Researcher: How does a binder grip a site where hydrophobic side chains and small helix residues lie among acidic and basic groups? Burying the oily parts can pay, but stripping water from a charge is costly without a partner. The target is a PqqD family protein from Eubacteriales, and the binder is a nanobody, numbered sequentially along its chain.

Target: MEYRVNPNAVYVEVCDEYLLVAVGEARGRLPQLRKLSESGAFIWRELEKGLASESIICAVMQEYEVSCDEAQSGFAAFVSTLMKEGYITESE

Starting nanobody: QVQLQESGGGLVQPGGSLTLSCAASGYTFSAYGMGWFRQAPGKENEGVAAIRAVSGSTTYADSVKGRFTISRDNAKDTVYLRMNSLKPEDTAIYYCASDFFGTMRSADYEYWGQGTQVTVSS

A model of the two together, with the target as the first chain:
């Protein structure tokens, strides 16, 4: 399963915070700002690169020194949450 | 809509015990790691204990090893911190937090509780 970030949710780092900023057509549909944790920002950035889910899971395993099952679970939880909020969609 | 609510803080004598609870709602609790953090007056927020979602593996700050135990109950969407042999140095506001991996780094945590005060004093 491949995922795509909403092109109208712009990632910015400001004053040690990781934020998604709603621009363009997302204004009024998404919150103006959505804060991410460092781990959430890490996954978001990998998705922005267009990497396949398997590649992102490997990057999570290395960055956080977690097992494959833990990385898969964390990636799935992030994607599920942000899909429900409108920040991520499934893609072909 | 994610909510974390701590309880169980209070005043206790040195050598005493307390158990903190953190009730979670608004998300799939079992998919997330949990951590306890504390902030004493004039000090930085520090990681106390963390527990991973899948493995259940726990990590502790050196200052609390052997005295504190983190545990979770996925059926009740609750994480606990059992604190034994409390010392005046343990006085702080204790926060529960939730994120995907259950690390000891506060910056990795997206969701935070309001905090509960623990005071260890004669």
């Amino acid at each position: 399963m491949e995922y795509r970030v909403n092109p109208n949710a712009v990632y910015v780092e400001v004053c040690d915070e990781y934020l998604l900023v709603a621009v363009g057509e997302a204004r009024g549909r998404l919150p103006q700002l959505r804060k991410l944790s460092e781990s959430g920002a890490f996954i978001w950035r990998e998705l922005e690169k267009g990497l396949a889910s398997e590649s992102i899971i490997c990057a999570v395993m290395q960055e956080y020194e977690v097992s494959c099952d833990e990385a898969q679970s964390g990636f799935a939880a992030f994607v599920s949450t942000l899909m429900k909020e409108g920040y991520i969609t499934e893609s072909e | 809509q994610v909510q974390l609510q701590e309880s169980g803080g209070g005043l206790v004598q040195p050598g005493g015990s307390l158990t903190l609870s953190c009730a979670a709602s608004g998300y799939t609790f079992s998919a997330y790691g949990m951590g306890w953090f504390r902030q004493a007056p004039g000090k930085e927020n520090e990681g106390v204990a963390a527990i991973r979602a899948v493995s259940g593996s726990t990590t502790y700050a050196d200052s609390v090893k052997g005295r504190f135990t983190i545990s979770r109950d996925n059926a009740k969407d609750t994480v606990y911190l059992r604190m034994n042999s409390l010392k005046p140095e343990d006085t702080a506001i204790y926060y529960c937090a939730s994120d995907f991996f259950g690390t000891m780094r506060s910056a990795d945590y997206e969701y935070w509780g309001q905090g509960t005060q623990v005071t260890v004093s004669s």

Modeller: All the structures and binding effects here are computed predictions, with no laboratory measurement behind them.

Researcher: The first step is V54→K in the binder's CDR2 loop, where valine rests against target D69 and E70. Is predicted binding stronger or weaker?

Modeller: Weaker, so valine stays. Lysine looks suited to those acidic neighbours, but no reliable pose emerges to explain the loss.

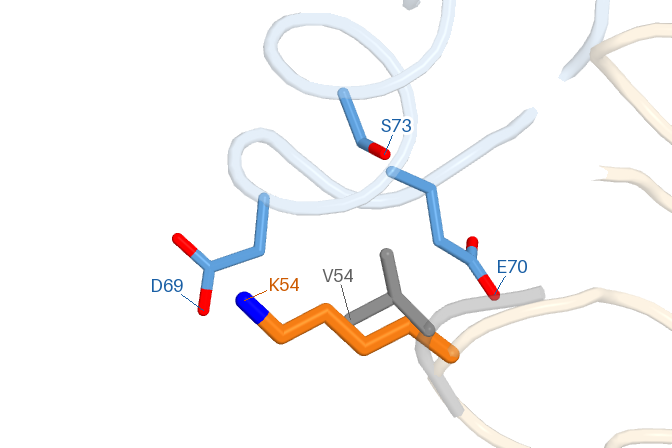
V54→K near target D69, E70 and S73, with the old side chain gray, the new one orange and target residues blue. The close-ups each come from a single predicted structure, whose polar contacts are dashed; the description keeps to bonds found in a majority of the models.

Researcher: In CDR3, D108 makes a backbone hydrogen bond to target S39 and sits near the like charge of E38. Is D108→W worth synthesizing for tighter binding?

Modeller: No, it is predicted to bind worse. Its placement is uncertain, though tryptophan's bulk may cost more than removing the repulsion saves.

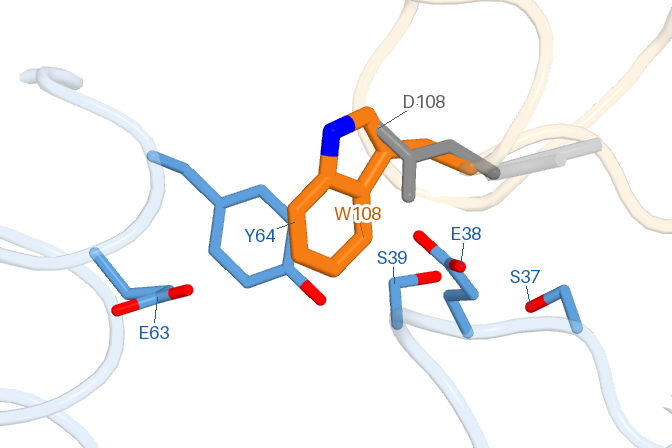
D108→W with target E38, S39 and Y64.

Researcher: Binder F100 lies against target G74, A77 and F78. What does F100→N do to the interaction?

Modeller: It loosens the modelled interaction greatly, and no dependable pose results. A small polar amide is probably a poor substitute for a ring on this nonpolar helix face.

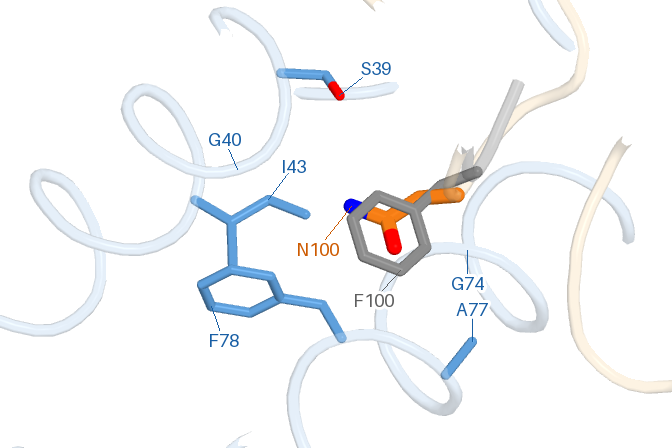
F100→N beside target G74, A77 and F78.

Researcher: F100→Y adds a hydroxyl to the ring on that same patch. Stronger or weaker?

Modeller: Stronger by prediction, making this the current lead. Tyrosine keeps the ring's contacts, while binder E110 gains packing and a hydrogen bond with target S37. The hydroxyl has no evident partner, so the benefit may be indirect.

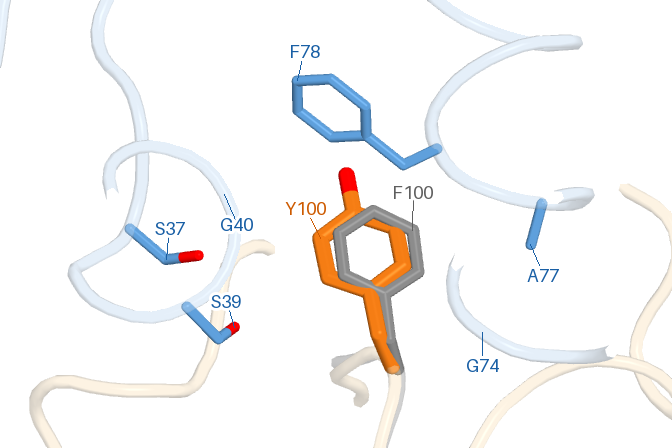
F100→Y with target S37, G74, A77 and F78.

Researcher: A53 in CDR2 only grazes target E70. Is A53→R worth making?

Modeller: No, expected binding is worse than the current lead's. Arginine touches and hydrogen-bonds to target S73 but forms no salt bridge with E70, perhaps too little return for confining a long, charged side chain.

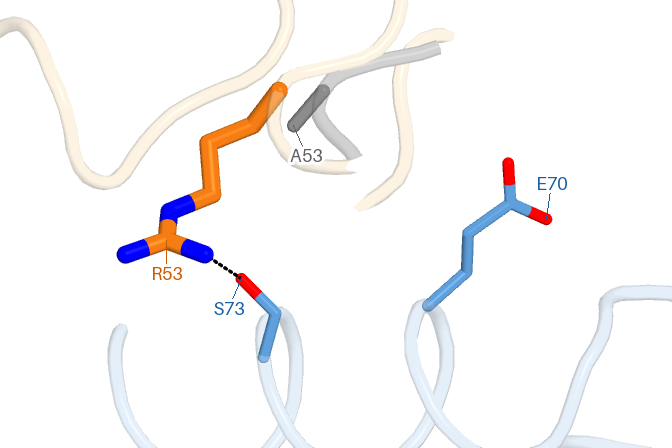
A53→R near target E70 and S73.

Researcher: Binder S55 hydrogen-bonds to target E70 through both backbone and side chain. How does S55→N affect the interaction?

Modeller: The predicted interaction holds about level, and the current lead stands. Asparagine hardly reaches E70, which suggests those bonds contribute little overall.

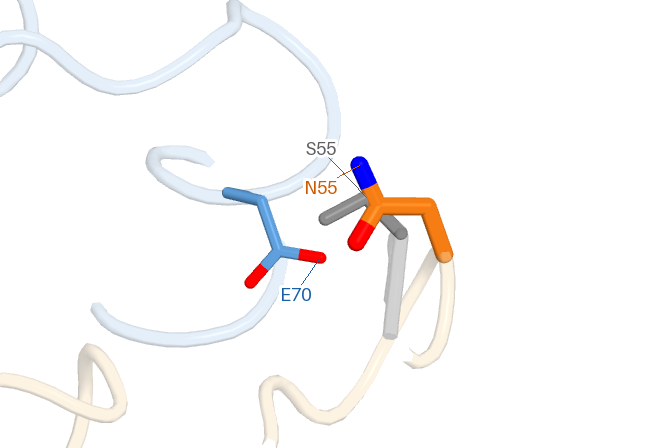
S55→N beside target E70.

Researcher: Next, S55→G, A107→P and D108→E come together. Binder S55 bonds to target E70, and A107 lies against target E38, bonding backbone to backbone. Binder D108, close to that same acid, bonds to target S37 and S39 and touches Y64. Stronger or weaker?

Modeller: Stronger in the prediction, and all three carry forward. G55 and P107 make no lasting contact, but E108 forms a salt bridge with target K35, rests on Y18 and E38, and takes over the backbone bond to E38. Binder Y100 now reaches target G40 and R105 bonds to target E63's backbone, while E110 lets go of target S37. Glutamate's longer reach may help, but no single change can be credited.

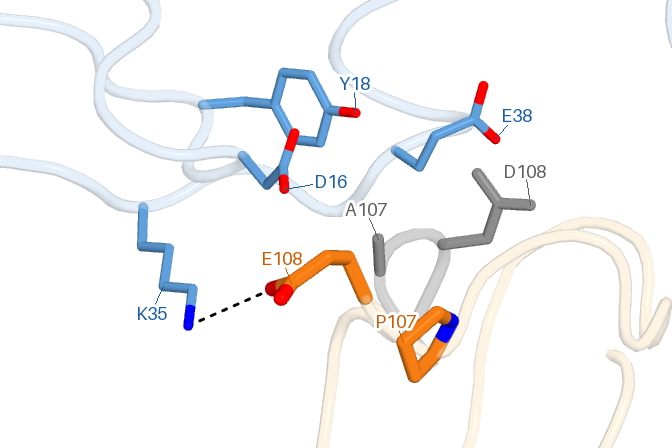
D108→E and A107→P near target Y18, K35 and E38, with the old binder laid onto the new pose.

Researcher: Binder Y100 now covers target G40, G74, A77 and F78. Would Y100→L be worth synthesizing?

Modeller: No, computed binding is far worse. Leucine retains only F78, and binder Y32 loses its hydrogen bond to target T81. Hydrophobicity alone apparently cannot replace a broad, flat ring.

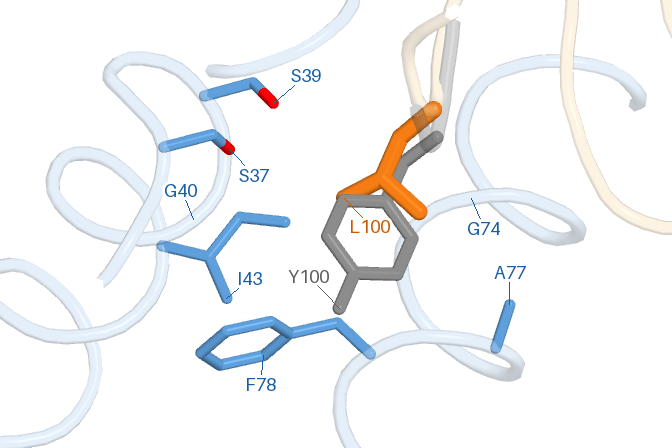
Y100→L with target G40, G74, A77 and F78.

Researcher: Say what Y100→I does, replacing the same ring on the same patch.

Modeller: It sharply loosens the predicted interaction. Isoleucine touches target S39 and G74 but misses A77 and F78, and binder E108 leaves target Y18. This branched shape also seems unable to span the patch.

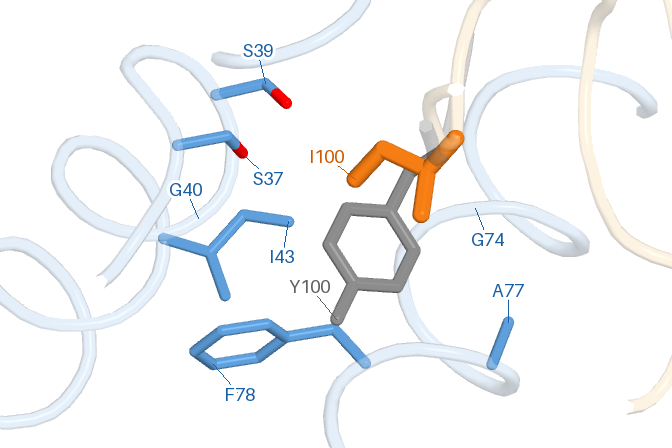
Y100→I with target S39, G74, A77 and F78.

Researcher: Consider Y32→F, V54→L and Y100→T together. In CDR1, Y32 touches target A77 and bonds to T81; binder V54 meets target E70, and Y100 covers its helix patch. Does binding come out stronger or weaker?

Modeller: Much weaker, as modelled, with no trustworthy pose. Losing the ring at 100 is a plausible cause, though the three effects cannot be separated.

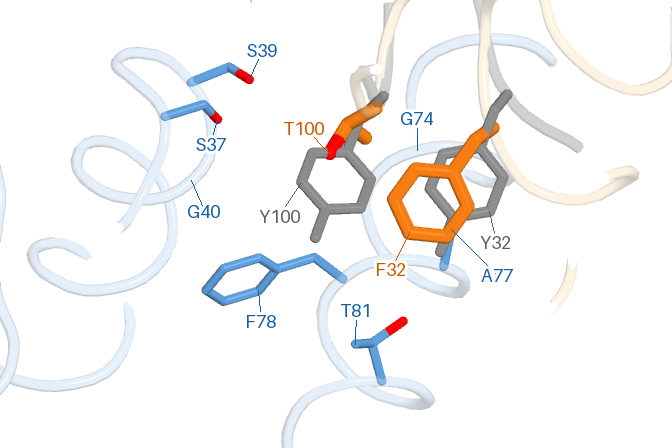
Y100→T and Y32→F near target G74, A77, F78 and T81.

Researcher: Binder R105 forms salt bridges with target E38 and E63, bonds to E63's backbone and leans on Y64. Is R105→H a good candidate for tighter binding?

Modeller: No, it is expected to bind far worse. Histidine manages only a hydrogen bond to E38. Shorter and mostly neutral, it probably cannot link the two acids as arginine does.

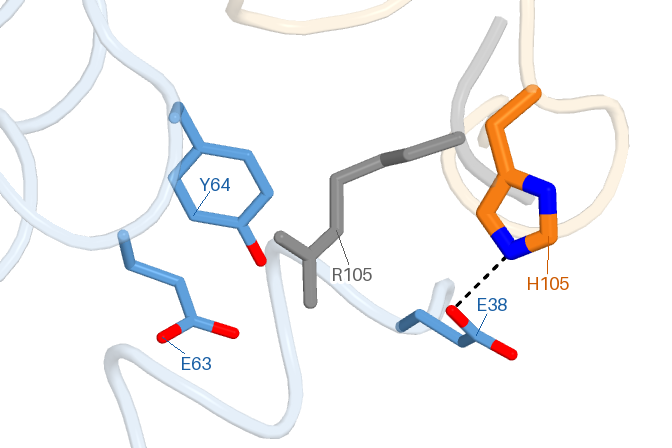
R105→H with target E38, E63 and Y64.

Researcher: Binder D99 hydrogen-bonds to target S37 and S39. What happens to the interaction with D99→H?

Modeller: It is predicted to loosen greatly. The pose is unresolved, but a bulky imidazole may fit poorly where a compact carboxylate accepts bonds from the serines.

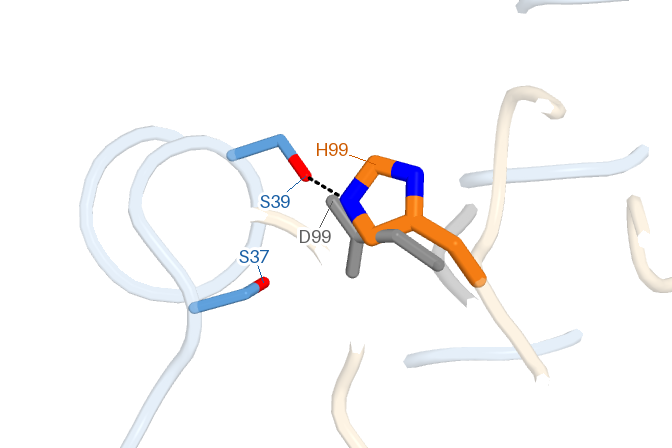
D99→H beside target S37 and S39.

Researcher: Y100→M puts a flexible chain in place of the ring on target G40, G74, A77 and F78. Stronger or weaker?

Modeller: Far weaker by computation, so tyrosine stays. No convincing pose is available, but the outcome fits a preference for an aromatic ring here.

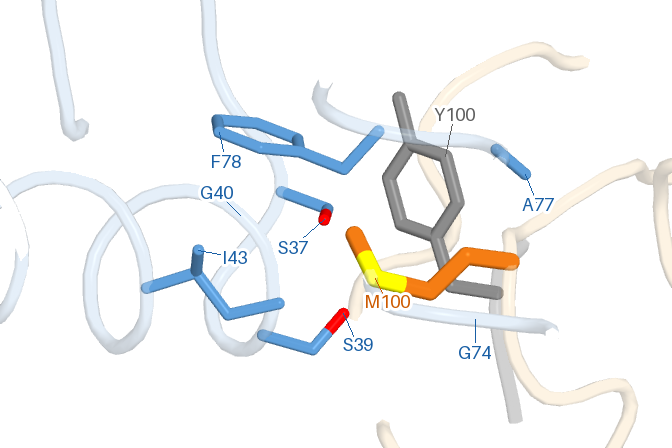
Y100→M with target G40, G74, A77 and F78.

Researcher: Its neighbour F101 sits against target S39, I43, V60, Y64 and G74. Is F101→I worth making?

Modeller: Yes, likely so: predicted binding improves, and it becomes the current lead. Isoleucine keeps S39, V60 and Y64, while binder A31 gains a backbone hydrogen bond to target S73. Despite touching less, the smaller side chain may let the loops settle better.

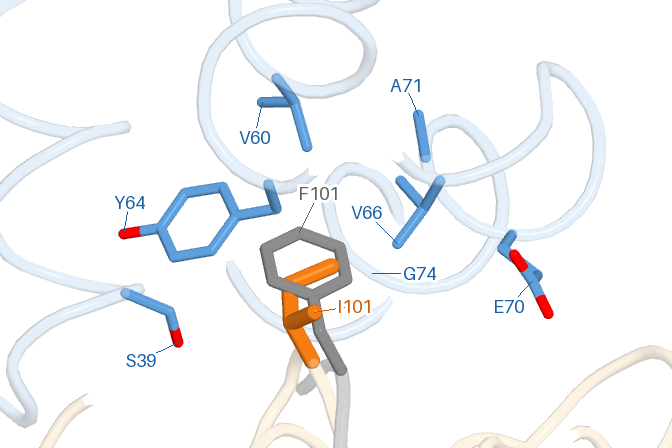
F101→I among target S39, V60, Y64 and G74.

Researcher: D99→E lengthens the binder acid that bonds to target S37 and S39. What does that do?

Modeller: It loosens the computed interaction. Glutamate bonds to both serines too, so the contacts do not explain the loss; the extra methylene may add strain.

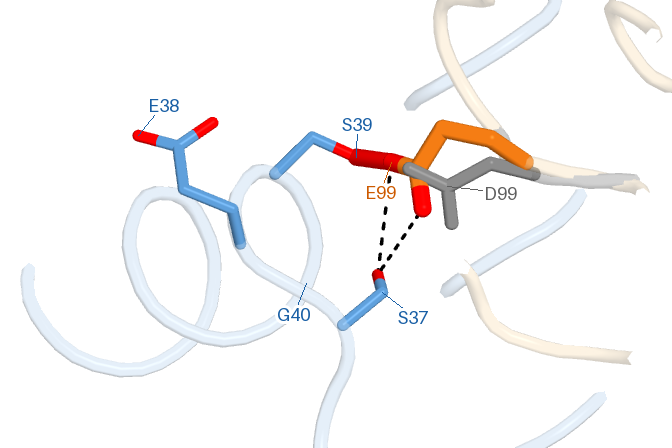
D99→E near target S37, E38 and S39.

Researcher: Now take A31→Y, D99→T and R105→K. Binder A31 bonds through its backbone to target S73, D99 holds the target serines, and R105 bridges target E38 and E63. Stronger or weaker?

Modeller: Far weaker in the prediction. Y31 keeps the backbone bond and adds contact with target A76 and A77, but T99 and K105 have no stable partners, and binder I101 slips off target S39 and V60. The CDR3 losses probably outweigh the CDR1 gains, though no change is isolated.

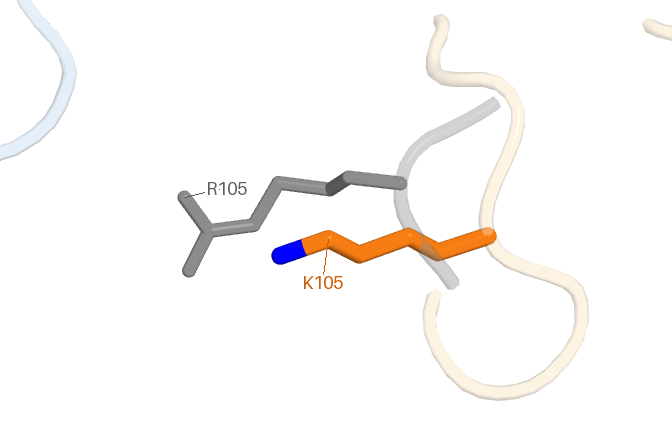
R105→K, with the old binder laid onto the new pose and no target residue close enough to draw.

Researcher: D99→L, Y100→M and S106→R replace the binder's serine partner, its ring on the helix patch and a contact with target E38. Does this combination merit synthesis?

Modeller: No, modelled binding is far worse, and its geometry is uncertain. Methionine at 100 already fares badly alone, and leucine's side chain cannot hydrogen-bond, so this says little about arginine at 106.

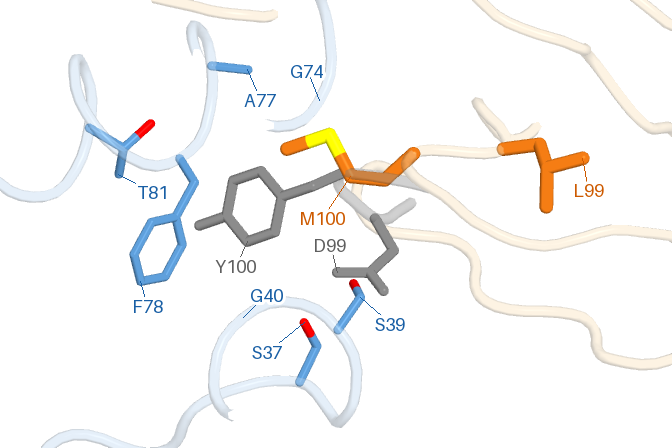
Y100→M and D99→L near target S37, S39, G74 and F78.

Researcher: Back in CDR2, R52 lies against target V66 and E70 in the current lead. Say what R52→A does to the interaction.

Modeller: It tightens the predicted interaction and is carried forward. Alanine still touches E70, and binder G102 gains a backbone hydrogen bond to it. Arginine's original salt bridge with E70 is already absent before this step, so trimming it may cost little and give CDR3 room.

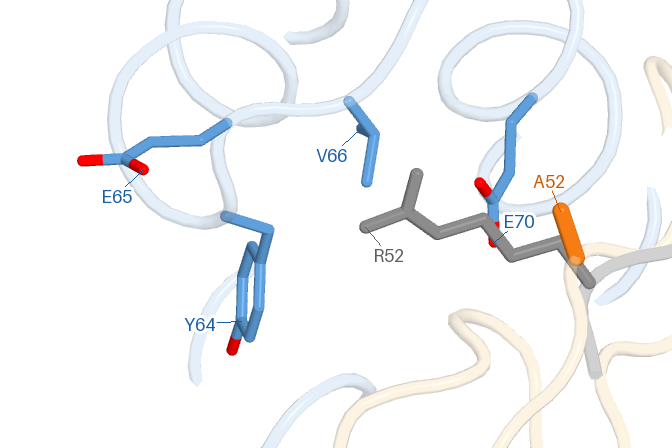
R52→A near target Y64, V66 and E70.

Researcher: D99→S puts a small hydroxyl in place of the acid bonded to target S37 and S39. Stronger or weaker?

Modeller: Weaker, as computed, so aspartate stays. Serine only brushes S37, and binder Y100 loses target G40. Binder P107 gains contacts with target E38, apparently not enough to replace the lost bonds.

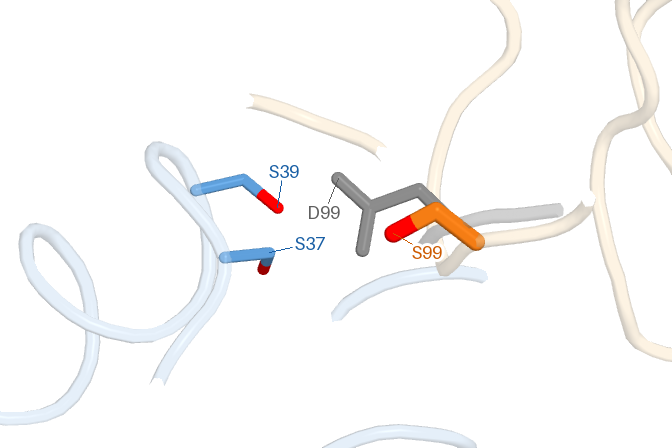
D99→S beside target S37 and S39.

Researcher: Which design comes out best overall?

Modeller: The one carrying R52→A, S55→G, F100→Y, F101→I, A107→P and D108→E. It is predicted to bind far better than the start, with a confidently modelled interface.

Its sequence: QVQLQESGGGLVQPGGSLTLSCAASGYTFSAYGMGWFRQAPGKENEGVAAIAAVGGSTTYADSVKGRFTISRDNAKDTVYLRMNSLKPEDTAIYYCASDYIGTMRSPEYEYWGQGTQVTVSS

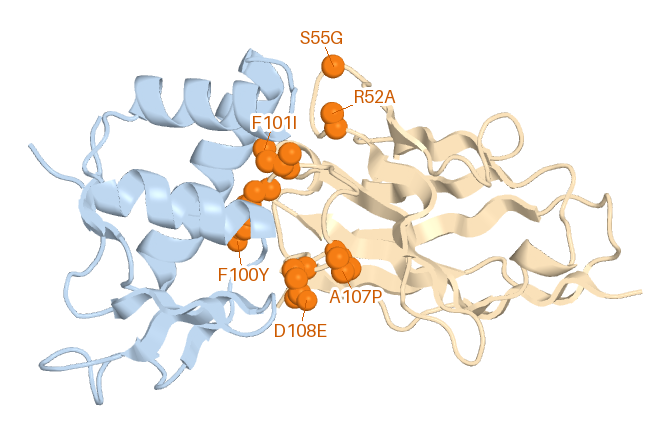
The whole final complex, with the target pale blue, the binder pale orange and side chains that differ from the start as orange spheres.

Researcher: So what does this target want from a binder?

Modeller: The predictions favor an interface carried by CDR3. At binder position 99 they favor aspartate for target S37 and S39, over histidine, serine or even glutamate. At 100 they favor an aromatic ring, preferably tyrosine, across target G40, G74, A77 and F78. At 101, isoleucine suits target V60 and Y64 better than phenylalanine does, and at 105 arginine spans target E38 and E63. Glutamate at 108, paired with target K35, is favored in the company of binder G55 and P107.

In CDR2 they favor alanine at 52 and argue against adding positive charge at 53 or 54 simply because target acids are near. Tryptophan at 108 is also best avoided. The largest predicted penalties from single changes come from removing the ring at 100 or putting histidine at 99 or 105.